# Fitting a two-helix minibinder to a CENP-V/GFA domain

The target is a CENP-V/GFA domain-containing protein from a Gammaproteobacteria bacterium: MKKGRQRLAVFELPATGGCRCGRFRFSFDSKPFVAYTCHCRECRKLTGSAFLTCMHIPAESLTLLKGDPACDLRQTDSGNSLITYFCNRCGGNMYAKNSARPFVVTLHVGSLDKPEKVEVNAHIWLKQKLSWVEIPDGHRRFDESGDWLEDYKDDPSKYGE

The starting binder has 63 residues: NMTEEEYKEYLREEKEKVEDIIEELIYALIGSSKLTDEERDEYNEELKEKIEEYLEISRLLAQ

This is the structural model for those sequences.
């Protein structure tokens, strides 16, 4: 019986990704710290899809290999900036940076060369989820913000001590 | 006095602990509109420190 730690993926690193047409290429040298779907209205409009699939890595672990990405800047409700990087030739959305958490970058999992290596186990903004989308049992579920933040504030030691 | 294999196993275990902390910090930062500016700054500073530890452990394991 091995419940060995299942991290979100086993990547051969460095791993790579890019846009649909190949003009925008990147590499990354870290497996994801988290991998989740976001069901908020903005993510649906950004993608034209039911949700956006995200993973986070250290910001310094992402390297642009090819291309000069276009970007879109949005101010979030908290006053932070969200910059989304995309290919202006084919429309492919690859990654984003949010000033609220500057030490990570968000990779859009659909832009990876091997997205099947990512194991998604969390889902956020479920109060805005389209009704036909089903969330697997046993995955972490968030209606909008992390309700378990209060648990972390009360006893951070149970998260790595 | 650890062997090289024992030391690398220790590093892998430490890396997993650091990864757990990073995961929880990221989810705290992503989904919480309840954080004060001070709490957000504190969590980001802790996240920075843990990412630095993670990257250093990763470098040592790659040697």

The binder's first helix lies across the target's Phe33, Val34, Tyr36 and His56, with salt bridges to Arg5, Lys31 and Arg140. Its connecting loop meets target Ser145 and Leu149, and its second helix covers target Pro58 and Phe103.

None of these binders has been made or assayed; all structures and binding effects are predictions. Each variant changes the parent sequence, the best binder so far, and its changes are dropped unless stated otherwise.

## The first helix and its neighbours

Is there any binding penalty from D20E, I22F and Y43N? Yes, a large one is predicted. In the parent, these positions form a salt bridge with target Arg5 and rest against target Phe33 and Tyr152. The variant has no reliable bound arrangement, so the damage cannot be traced to one change.

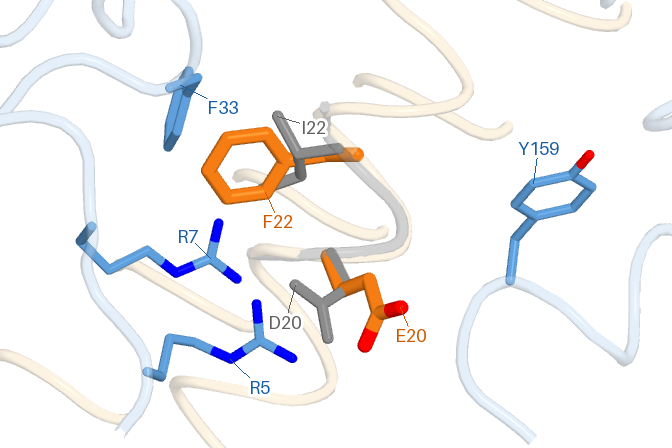
D20E and I22F overlaid on the parent's pose near target Arg5, Arg7 and Phe33, with old side chains gray, new ones orange and target residues blue. Each close-up shows one of several predicted models, with close polar atoms joined by dashes; the discussion ignores those that don't recur across predictions.

How do E16L and S32A change affinity? They probably leave it unchanged. Binder position 16 only grazes target Arg7 either way, and the new Ala32 just reaches target Ser78 and Ala100, so both seem peripheral.

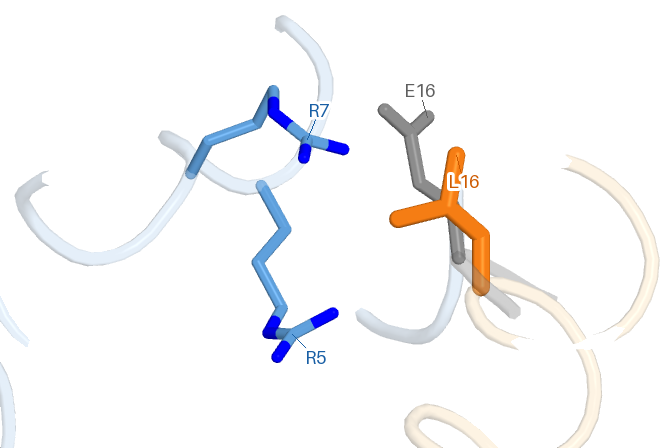
E16L beside target Arg5 and Arg7.

After E19N, I30V and Y43F, does the binder attach better? No, it is predicted to attach far less well. The parent's Glu19 pairs with target Lys31, its Ile30 contacts target Tyr36, His56 and Arg101, and its Tyr43 meets target Tyr152. With no trustworthy model of the new complex, the cause stays open.

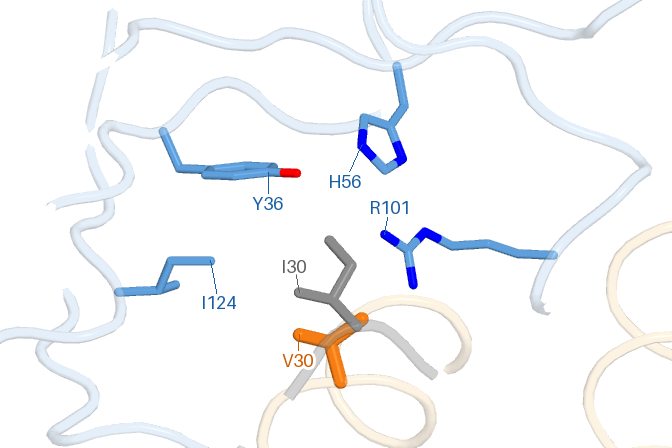
I30V overlaid on the parent's pose among target Tyr36, His56, Arg101 and Ile124.

Would E24N and G31N make it bind any differently? Yes, more weakly, by prediction. Binder position 24 loses its salt bridge to target Arg140 and its packing against Trp148 and Tyr152. The binder's Asn31 trades a backbone hydrogen bond with target Ser145 for a bond to Gly146's backbone. Glycine permits unusual backbone angles, so asparagine may distort the loop.

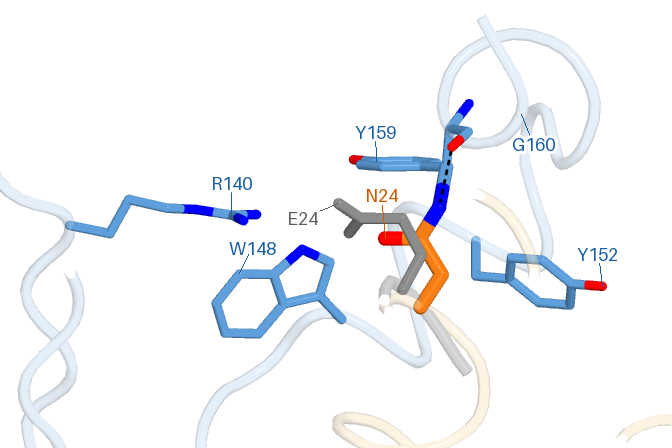
E24N near target Arg140, Trp148, Tyr152 and Tyr159.

Do E23K, Y27L and A28I reduce binding? No, predicted binding holds. The binder's Lys23 cannot pair with target Arg140, and its smaller Leu27 keeps only target Val34 and Trp148. New hydrophobic contact between binder Ile28 and target Leu149 may compensate.

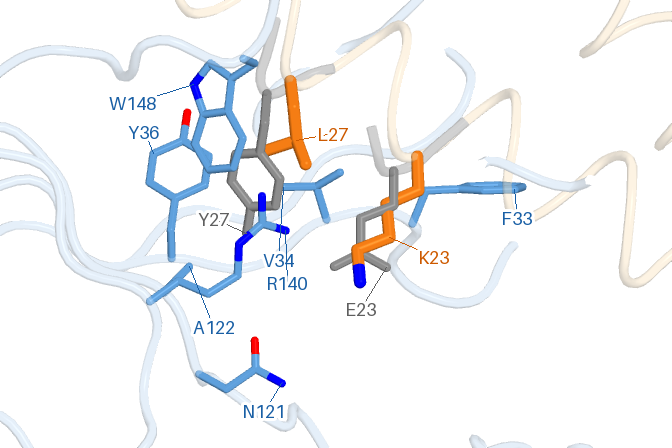
Y27L and E23K near target Val34, Arg140 and Trp148.

Any binding penalty from E19Q, E24R and E46D? None is predicted, and no bonus either. Salt bridges to target Lys31 and Arg5 disappear, as do position 24's bridge to target Arg140 and a hydrogen bond to target Tyr152. These polar links may gain little over contact with water.

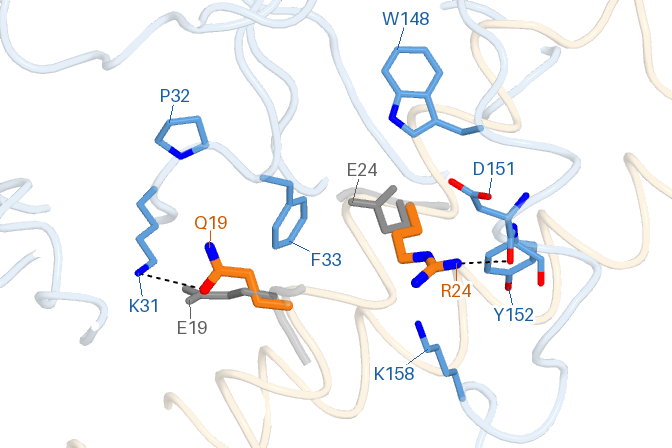
E24R and E19Q near target Lys31, Phe33 and Tyr152.

How do E16R, D20S and L35T change affinity? They probably lower it. Binder Ser20 gives up the bridge to target Arg5, and binder Thr35 scarcely reaches target Leu149. Since that bridge has already been lost harmlessly, reduced hydrophobic packing or repulsion between binder Arg16 and the target's arginines seems likelier to matter.

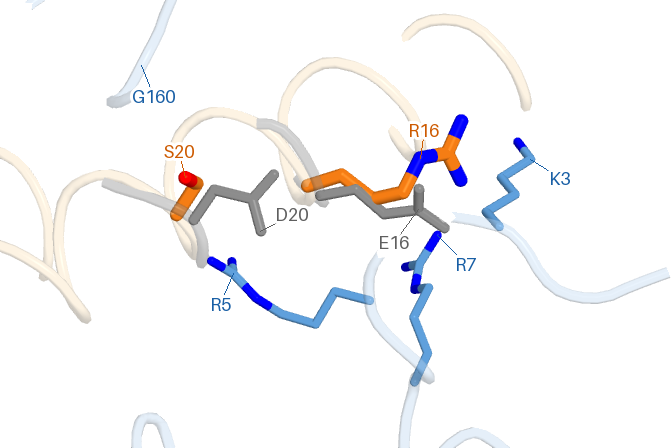
E16R and D20S near target Lys3, Arg5 and Arg7.

## The loop and its flanking helices

Does the binder attach better after I30V, G31A and I51V? Yes, it attaches better in the prediction, and this variant becomes the parent sequence. Binder position 30 moves from target Tyr36, His56 and Arg101 to Ile124, adding a backbone hydrogen bond to target Trp125. Binder Ala31 exchanges glycine's bond to target Ser145 for packing against Ile124 and Phe142, while binder Ser33 bonds to target Glu144's backbone. Binder Val51 keeps target Phe33 and Phe103 but releases Pro58.

Small nonpolar side chains seem to let the loop settle onto a hydrophobic patch. No single change earns the credit, especially as I30V also appears in a much poorer variant.

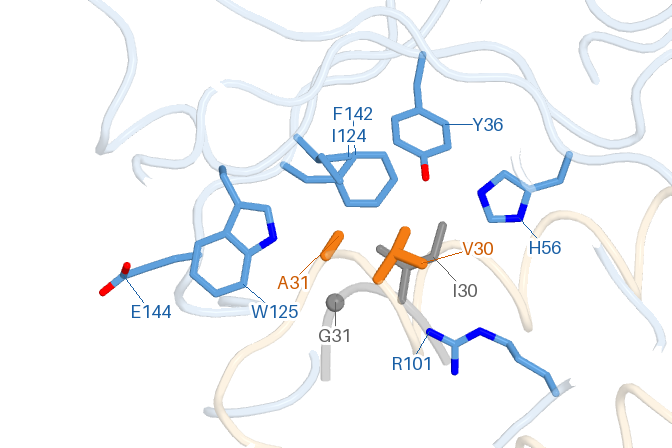
I30V and G31A near target Tyr36, Ile124, Trp125 and Phe142.

Would Y27K and L55F alter binding relative to this parent? Yes, predicted binding is far weaker, and no dependable pose emerges. The parent's Tyr27 sits among target Val34, Tyr36, Ala122, Ile124 and Phe142. Leucine is tolerated there in an earlier variant, so burying lysine's charge is a plausible cause, though binder Phe55 might also crowd target Pro58.

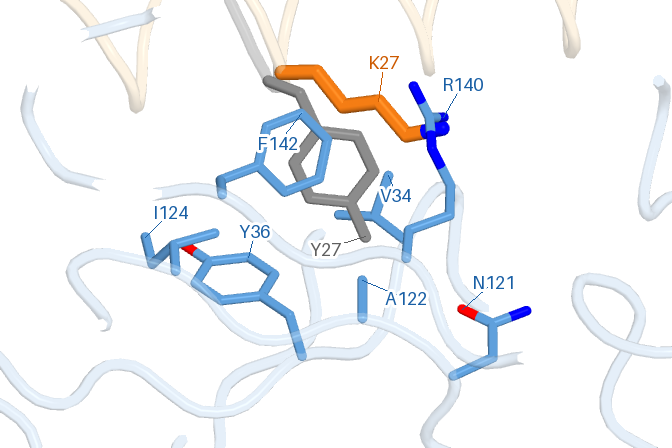
Y27K overlaid on the parent's pose among target Val34, Tyr36, Ile124 and Phe142.

Do E39Q, Y54S and L61I reduce binding? No, computed binding holds. Binder Gln39 drops the salt bridge to target Lys153, and binder Ser54 loses most of tyrosine's contact with target Phe33 and Pro58, so neither interaction looks essential. Binder position 61 stays off the interface.

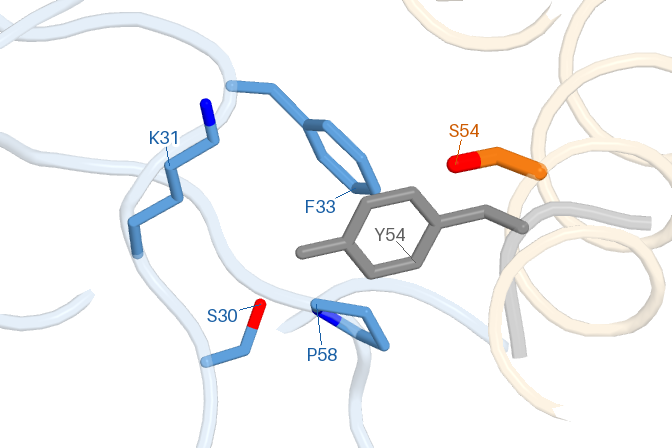
Y54S beside target Phe33 and Pro58.

Is there a binding penalty from E24D, E39D and L55Y? Yes, one is predicted. Both aspartates keep their salt bridges, and binder Tyr55 retains target Pro58 and Glu60 while bonding to the latter's backbone. The bridge to target Lys31 goes, but that is tolerated elsewhere. The contacts leave this result unexplained.

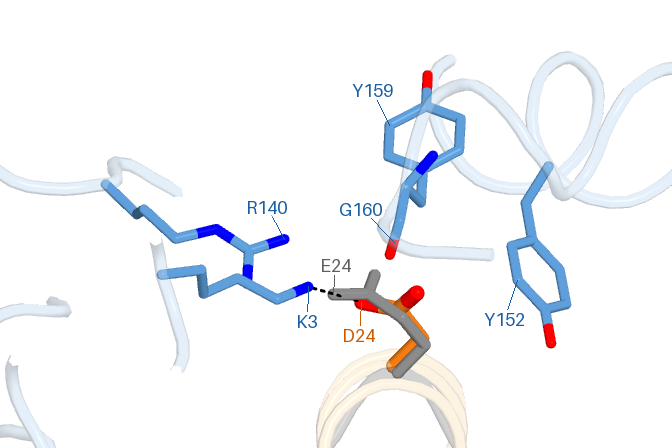
E24D near target Arg140 and Tyr159.

How do A31N, K34Y and K48V change affinity? They probably lower it sharply, and the binder cannot be placed reliably. In the parent, Ala31 touches target Ile124 and Phe142, while the two lysines meet target Ser145 and Phe103. Both variants carrying Asn31 fare worse, suggesting that it is too large or polar, though it is never tried alone.

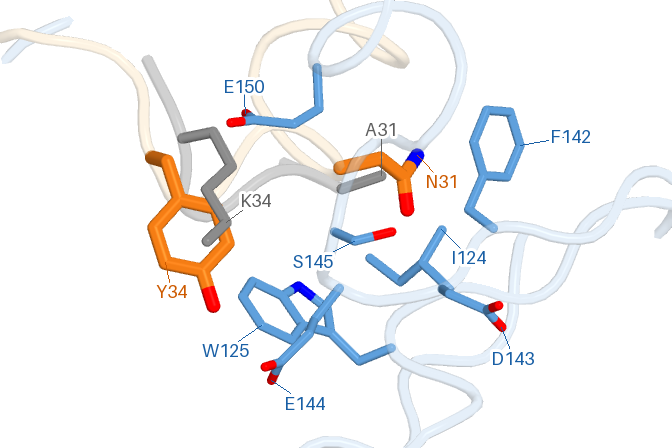
A31N and K34Y overlaid on the parent's pose near target Ile124, Phe142 and Ser145.

## The faces of the two helices

After E19I, I26V and N44V, does the binder attach better? No, it is expected to attach far less well, and no credible complex results. The parent's Glu19 pairs with target Lys31, its Ile26 nestles against target Phe33, Val34 and His56, and its Asn44 hydrogen-bonds to target Arg101. Valine may underfill position 26, and its side chain cannot supply that hydrogen bond at 44.

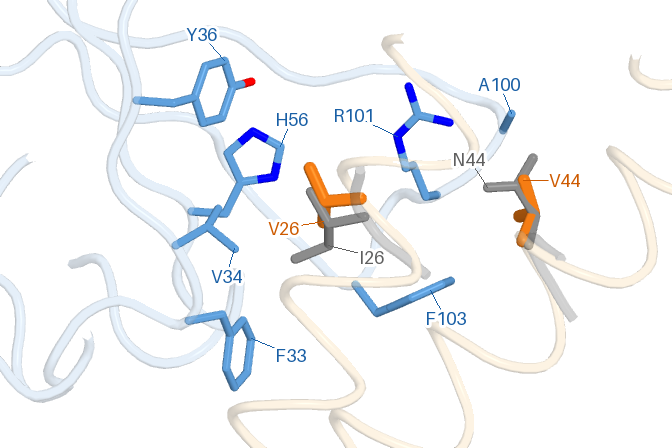
I26V and N44V overlaid on the parent's pose near target Phe33, His56 and Arg101.

Would I26L, Y43L and L47F make it bind any differently? Yes, modelled binding is weaker. Binder Leu26 keeps the same partners, and position 43 remains marginal. Binder position 47 shifts from target Phe103 to Arg101 and Val104, while binder Asn44 and Tyr54 lose packing against target Ala100 and Pro58. The bulky ring may displace the second helix.

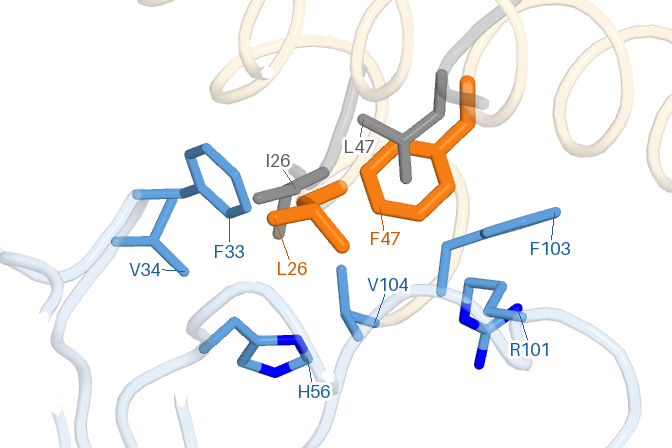
I26L and L47F near target Phe33, His56, Arg101 and Phe103.

Do E23A and R40E reduce binding? No, they increase predicted binding, and both enter the parent sequence. Binder Ala23 surrenders a salt bridge to target Arg140 and only brushes Phe33 and Val34. Binder Glu40 lightly touches target Ser78 and Arg101, where arginine has no lasting contact. The contacts alone do not explain the gain. Alanine may stabilize the helix, or the reversed charge may suit target Arg101.

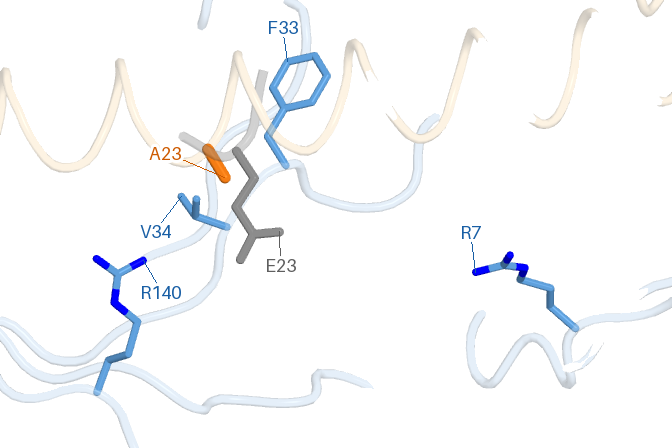
E23A near target Phe33, Val34 and Arg140.

Any binding penalty from E40Q and Y54G? Yes, a penalty is predicted. Binder Gln40 loses the charge near target Arg101, and binder Gly54 abandons target Phe33 and Pro58. Since serine is tolerated at 54, glycine's tendency to loosen helices, or the missing charge, is a likelier cause than the missing ring.

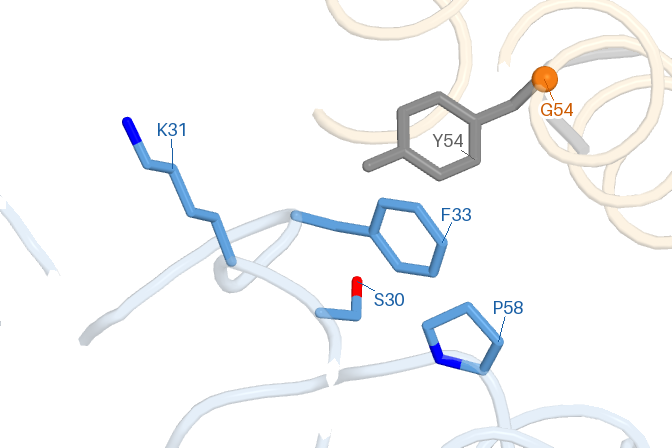
Y54G beside target Phe33 and Pro58.

How do S32Q, K48S and Y54W change affinity? They probably lower it. Binder Gln32 gains packing against target Leu149, and binder Ser48 and Trp54 keep their predecessors' partners. Elsewhere, links to target Lys31, Ser145 and Tyr152 vanish, perhaps because the larger side chains shift the binder.

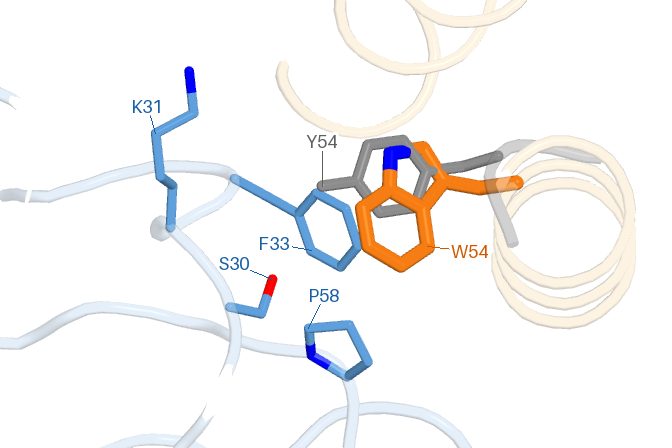
Y54W near target Lys31, Phe33 and Pro58.

## The whole interface

The best design carries E23A, I30V, G31A, R40E and I51V, and is predicted to bind far better than the start, with a confidently modelled interface: NMTEEEYKEYLREEKEKVEDIIAELIYALVASSKLTDEEEDEYNEELKEKVEEYLEISRLLAQ

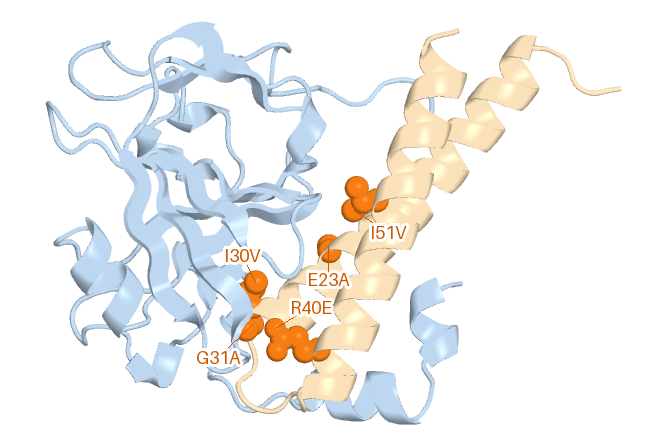
The final complex, with the target pale blue, the binder pale orange and side chains that differ from the start as orange spheres.

The predictions favor a hydrophobic core, with binder Ile22, Ile26 and Tyr27 covering the surface around target Phe33 and Val34. They favor small nonpolar residues at binder positions 30 and 31, against target Ile124 and Phe142. On the second helix, the binder's aliphatic Leu47, Val51 and Leu55 suit target Phe103 and Pro58, while its Asn44 hydrogen-bonds to target Arg101. Binder Ala23 and Glu40 are favored as a pair, whereas several salt bridges appear dispensable.

Because the changes always come in groups, the cautions are inferences: in the binder, avoid charge at 27, asparagine at 31, aromatic bulk at 47 or 55, and glycine or tryptophan at 54.